# A minibinder for an actinomycete CGNR zinc finger protein

Target, a zinc finger CGNR domain-containing protein from Actinomycetes: MAGGDVGHVGECDLEAFRGLRRALRDLAGVVTEDTRDVSGDRDLARAVAEVNAAVRQTAAWPQLEVVGGELVRRTASAAPGVVRVLAAIAAEGVELFGGERRSLLRACYAPGCVLYFVKDHPRREWCSPGCGNRVRAARHYRRVTSREHG

Starting binder: MKDLIDEIAELVGPDNEESREFRRNFVLFLLQGGSPKNKEIIKELKEFAKKNGPSPDVIEFFQIIAEDD

Every structure and binding outcome here was computed, not measured.

## Phe29→Ile/Gln32→Asn

Binder Phe29, in helix 2, had no lasting target contact; loop residue Gln32 lay against target Phe117. The swaps appeared to improve predicted binding, and this design became the incumbent. In a shifted pose, Asn32 met target Leu115 and hydrogen-bonded to the Tyr116 backbone, while Ile29 remained unengaged. The shorter amide may have suited that backbone, though neither swap was tested alone.

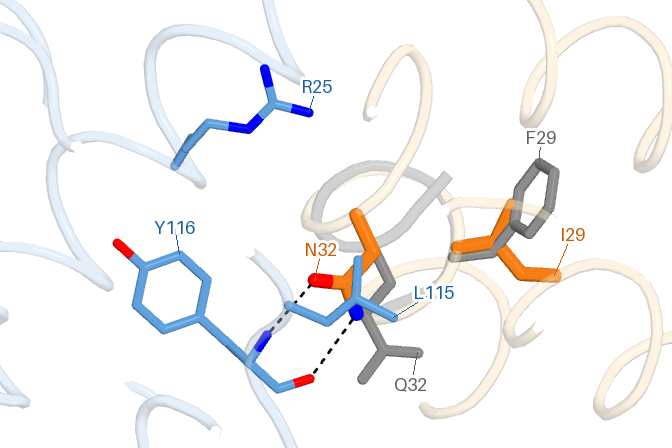
Gln32→Asn/Phe29→Ile near target Arg25, Leu115 and Tyr116, with the old binder laid onto the new pose: old side chains gray, new orange, target blue. Throughout, dashed lines are the polar contacts of just the one model drawn; only those that persist from model to model count as bonds in the text.

## Asp6→Leu/Leu31→Arg

Asp6, in helix 1, formed a salt bridge with target Arg84; Leu31, in helix 2, touched target Leu24 and Tyr116. The swaps made predicted binding far weaker. No reliable pose emerged. Losing an ion pair and putting charge on a hydrophobic patch were both plausible causes.

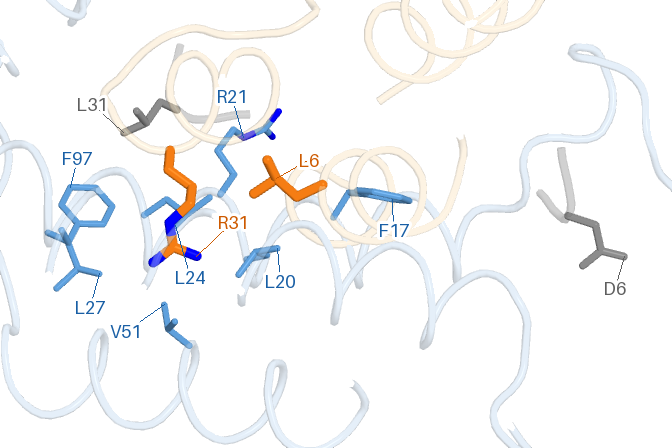
Leu31→Arg/Asp6→Leu laid onto the earlier pose, with target Leu20, Arg21, Leu24 and Phe97.

## Leu4→Glu/Asn32→Phe/Glu60→Arg

Leu4 (helix 1) and Glu60 (helix 4) touched target Val6, and Asn32 bonded to the target's Tyr116 backbone. For these swaps, the model expected binding to fall sharply. It found no dependable placement. Phenylalanine cannot replace the amide's hydrogen bond, but either charge change could also have mattered.

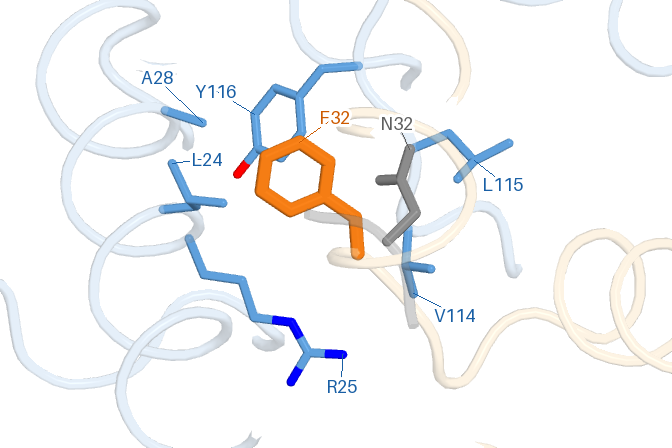
Asn32→Phe near target Leu115 and Tyr116.

## Gly33→Pro/Ile64→Phe

The backbone of loop residue Gly33 bonded to target Arg25; Ile64, in helix 4, touched target Val6. The pair appeared to improve modelled binding and was carried forward. The pose moved, bringing Pro33 against target Arg21 and Phe64 against Leu14. A stiffer loop or a broader nonpolar side chain may have helped.

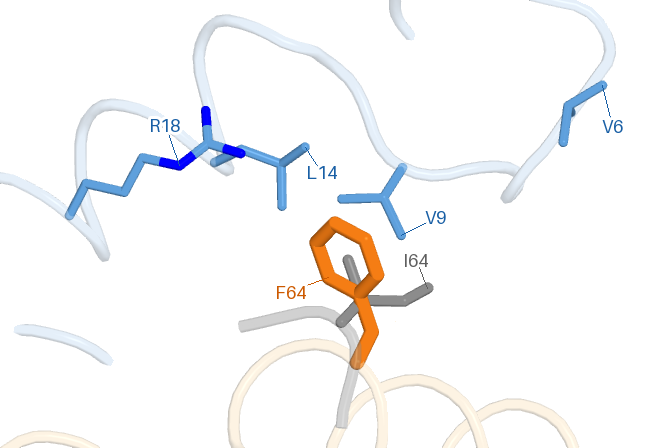
Ile64→Phe among target Val6, Val9, Leu14 and Arg18.

## Asp6→Glu/Arg20→Glu/Phe26→Met

Asp6 paired with target Arg84. In helix 2, Arg20 grazed target Glu92, and Phe26 rested on Phe17 and Ile89. The swaps made computed binding much weaker. Glu6 kept the bridge, but Glu20 approached the like-charged Glu92 and Met26 lost Phe17, suggesting both repulsion and poorer packing.

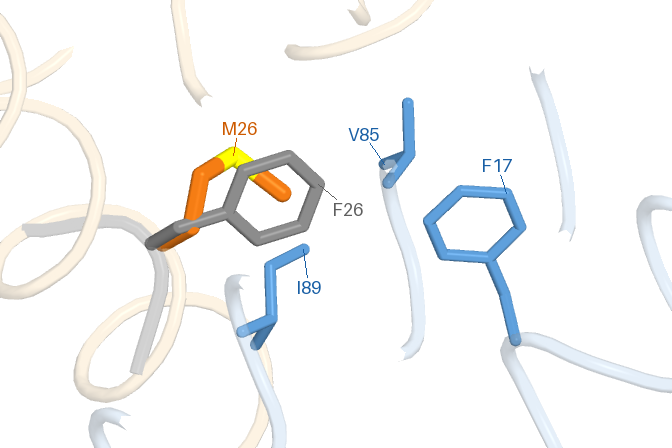
Phe26→Met beside target Phe17, Val85 and Ile89.

## Leu30→Val/Asp68→Gln

Leu30, in helix 2, touched target Leu20, Arg21 and Leu24, its backbone bonding to Arg21. Asp68, in the tail, bridged target Arg18 and Arg21. Here the model expected binding to drop steeply. The pose shifted, Val30 lost Leu20 and the backbone bond, and neutral Gln68 lost the bridges. Both swaps probably loosened the hold on this basic patch.

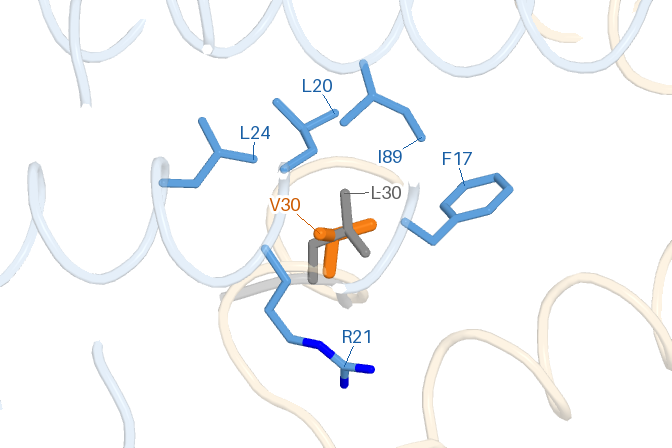
Leu30→Val near target Leu20, Arg21, Leu24 and Ile89.

## Arg20→Lys/Leu30→Asn/Ile65→Phe

Arg20 skimmed target Glu92, Leu30 lay on target Leu20, Arg21 and Leu24, and the backbone of Ile65 (helix 4) bonded to Arg21. The swaps appeared to leave predicted binding about level, so the incumbent stayed. Asn30 gave up the leucines but hydrogen-bonded to Arg21, Lys20 bridged Glu92, and Phe65 reached target Leu14 and Phe17. Gains may have offset losses.

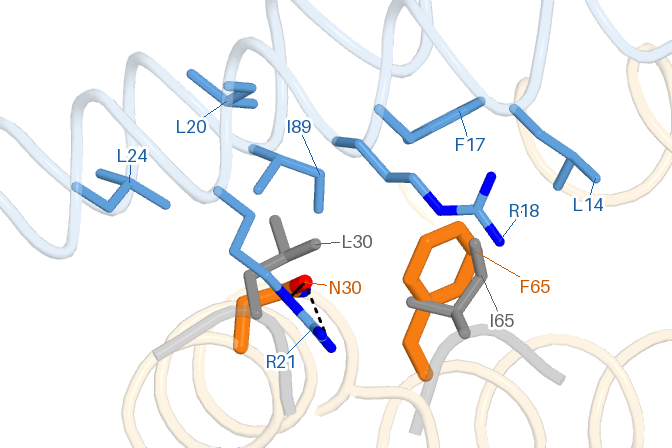
Leu30→Asn/Ile65→Phe around target Leu14, Phe17 and Arg21.

## Phe61→His/Phe64→His

In helix 4, Phe61 covered target Val9 and Phe17, and Phe64 covered Leu14. The histidines made predicted binding far weaker. His64 still touched Leu14, but His61 disengaged. Smaller, polar rings probably suited this greasy surface poorly.

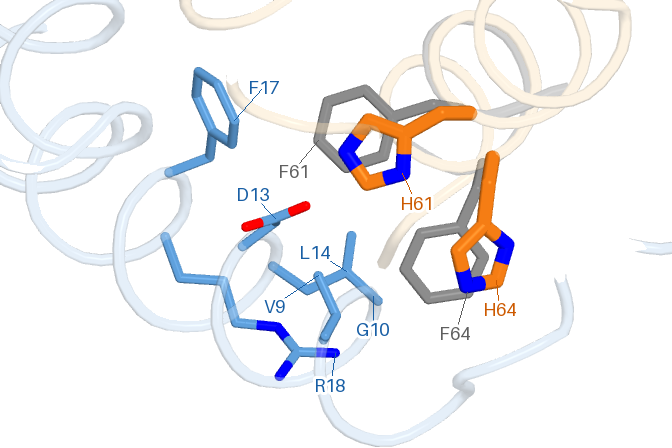
Phe61→His/Phe64→His facing target Val9, Leu14 and Phe17.

## Ala9→Val/Phe26→Tyr/Val27→Leu

Ala9, in helix 1, brushed target Arg84 and Val85. In helix 2, Phe26 touched target Phe17 and Ile89, and Val27 touched Glu92. For this trio, the model expected binding to fall substantially. Yet Tyr26 kept its partners, Val9 met target Gly81 and Arg84, and Leu27 spread toward Leu24 and Leu96. The contacts did not explain the loss.

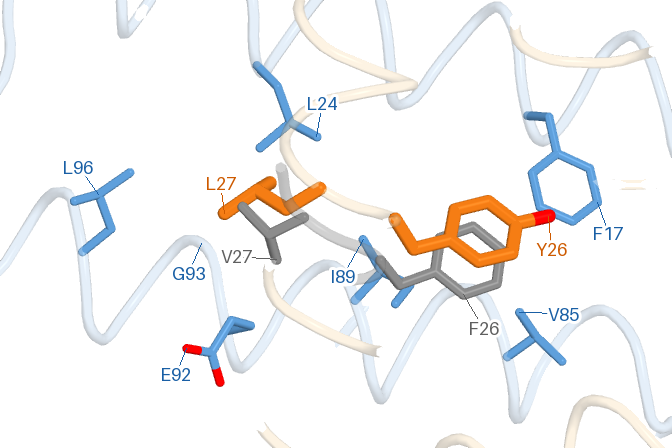
Val27→Leu/Phe26→Tyr near target Phe17, Ile89, Glu92 and Leu96.

## Ile5→Leu/Pro14→Ile/Ile65→Leu

Ile5, in helix 1, touched target Gly81 and Val82; loop residue Pro14 had no persistent partner; Ile65's backbone bonded to target Arg21. The swaps appeared to improve computed binding, giving a new incumbent. Leu5 reached target Val9, Asp13 and Phe17 while keeping Val82, Ile14 grazed Arg73 and Arg74, and Leu65 kept its bond. Leucine's more distant branch may have seated helix 1 better, although no swap was isolated.

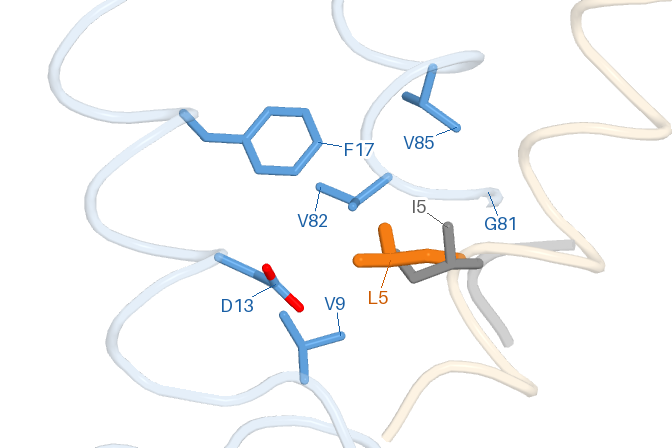
Ile5→Leu among target Val9, Asp13, Phe17 and Val82.

## Gly13→Tyr/Asp15→Gln/Leu31→Tyr

Gly13, ending helix 1, and loop residue Asp15 paired backbones with target Thr75 and Arg73 respectively, Asp15 also bridging Arg73. Leu31 touched target Leu24 and Arg25. The swaps made modelled binding much weaker. No credible pose remained; added bulk or the lost charge could have been responsible.

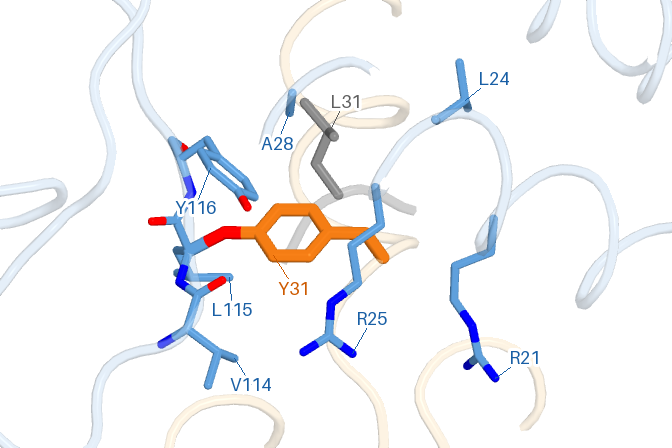
Leu31→Tyr near target Leu24, Arg25 and Tyr116.

## Ile14→Ser/Asn32→Asp

Ile14 lightly touched target Arg73 and Arg74, while Asn32 bonded to the target's Tyr116 backbone. For this pair, the model expected binding to fall a long way. The complex had no trustworthy pose. Aspartate matches asparagine's shape but lacks its hydrogen-bond donor, a possible cause alongside the change at position 14.

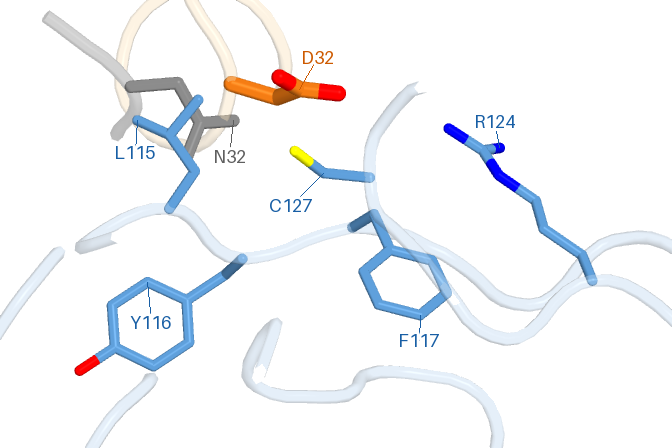
Asn32→Asp beside target Leu115, Tyr116 and Phe117.

## Glu10→Asp/Gly13→Ser/Asn16→Thr

Glu10, in helix 1, bridged target Arg74 and Arg84; Gly13 paired with target Thr75; loop residue Asn16 was unengaged. The swaps appeared to impair predicted binding. Asp10 lost the Arg74 bridge, though Ser13 added a hydrogen bond there and Thr16 brushed target Val72. Replacing glycine may have strained the turn, but the cause was unresolved.

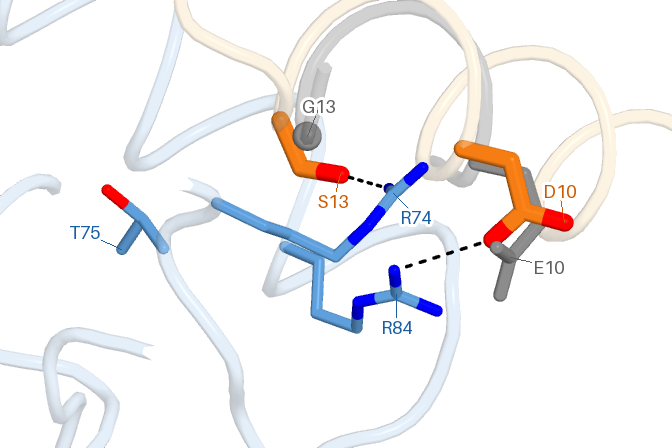
Gly13→Ser/Glu10→Asp near target Arg74, Thr75 and Arg84.

## Glu10→Asp/Val27→Leu/Asp68→Glu

Glu10 bridged target Arg74 and Arg84, Val27 touched target Glu92, and Asp68 bridged target Arg18. The swaps made predicted binding little different, and the incumbent stood. Asp10 again lost the Arg74 bridge, Leu27 packed more widely, and Glu68 bridged Arg18 and Arg21. Unless compensation hid their cost, Asp10 and Leu27 were unlikely to have driven the earlier losses.

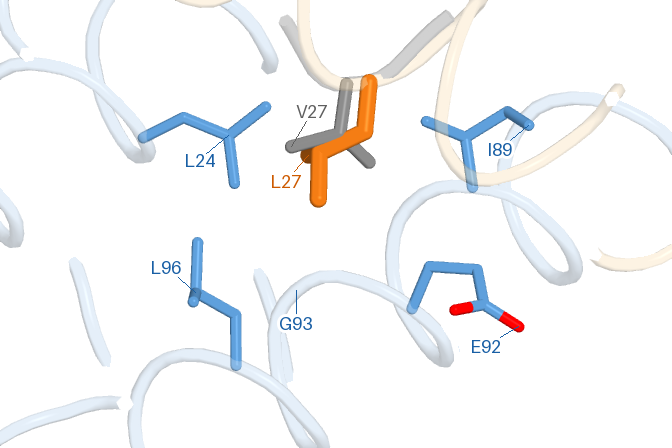
Val27→Leu among target Leu24, Ile89, Glu92 and Leu96.

## Leu4→Gln/Leu31→Phe/Ser35→Ala

Leu4 touched target Gly7 and Val9, Leu31 touched target Leu24 and Arg25, and Ser35, beyond helix 2, grazed target Leu115. For these swaps, the model expected binding to fall markedly. Gln4 disengaged, although Phe31 added target Tyr116 and Ala35 settled on Leu115. Lost nonpolar packing at position 4, or an awkward ring at 31, may have outweighed those gains.

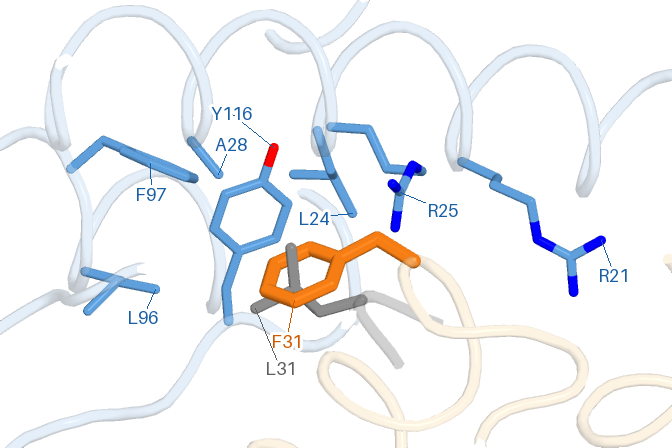
Leu31→Phe near target Leu24, Arg25 and Tyr116.

## Phe26→Met/Asp57→Glu

Phe26 spanned target Phe17, Val85 and Ile89; Asp57, in helix 4, skimmed target His8. The pair appeared to impair computed binding severely. Glu57 met target Gly7, while Met26 retained only Ile89. Both methionine designs lost Phe17, suggesting that the phenyl ring filled this site better.

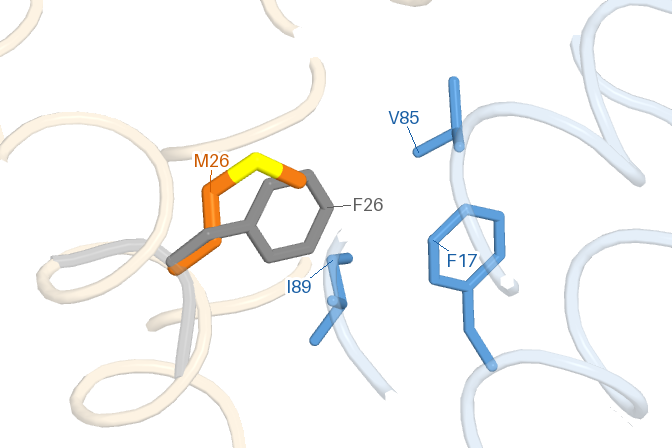
Phe26→Met facing target Phe17, Val85 and Ile89.

## Asp15→Leu/Arg23→His

Asp15 bridged target Arg73; Arg23, in helix 2, lay on target Ile89 and bridged Glu92. The swaps made predicted binding far weaker. No convincing pose survived, plausibly because both removed a complementary charge.

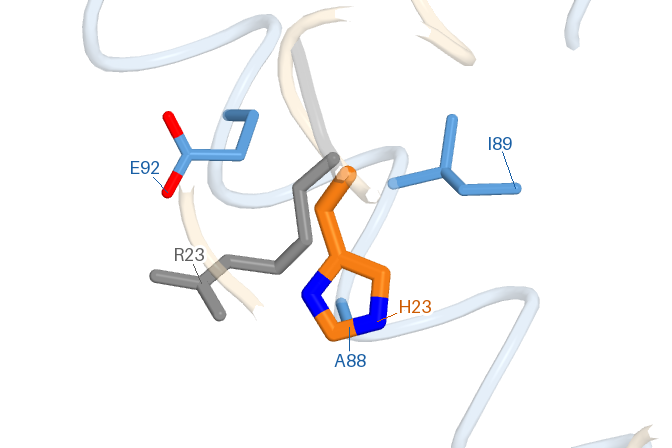
Arg23→His near target Ala88, Ile89 and Glu92.

## What the target wants

The best design came from Ile5→Leu/Pro14→Ile/Ile65→Leu and also carried Phe29→Ile/Gln32→Asn and Gly33→Pro/Ile64→Phe. Its predicted binding was far better than the starting binder's.

Final binder: MKDLLDEIAELVGIDNEESREFRRNFVLILLNPGSPKNKEIIKELKEFAKKNGPSPDVIEFFQFLAEDD

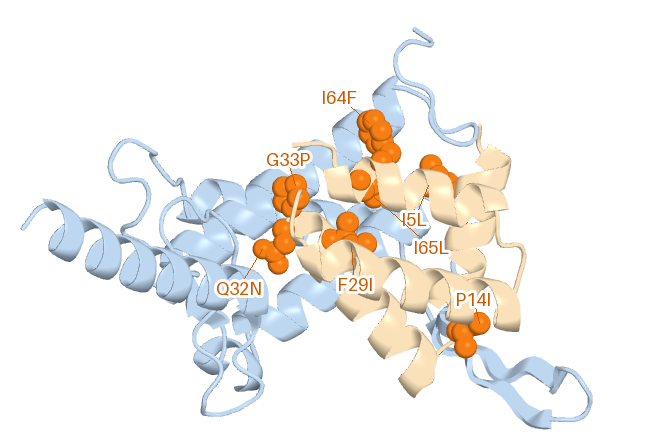
The final complex, target pale blue and binder pale orange, with side chains that differ from the start as orange spheres.

The predictions favored a nonpolar core: binder Leu5, Phe26 and Phe61 around target Phe17, with Leu4 on target Val9, Phe64 on Leu14, and Leu31 on Leu24. Around it they favored complementary charges, with acids at binder positions 6, 10, 15 and 68 near the target's arginines, and Arg23 facing target Glu92. They also favored Gly13 against the target strand at Thr75, and Asn32 bonding to the target's Tyr116 backbone.

Changes to avoid, judging from grouped swaps, included polar residues at 4 and 61, methionine or tyrosine at 26, larger residues at 31, loss of the amide at 32, and acid near target Glu92. Extra contacts alone did not reliably improve predicted binding.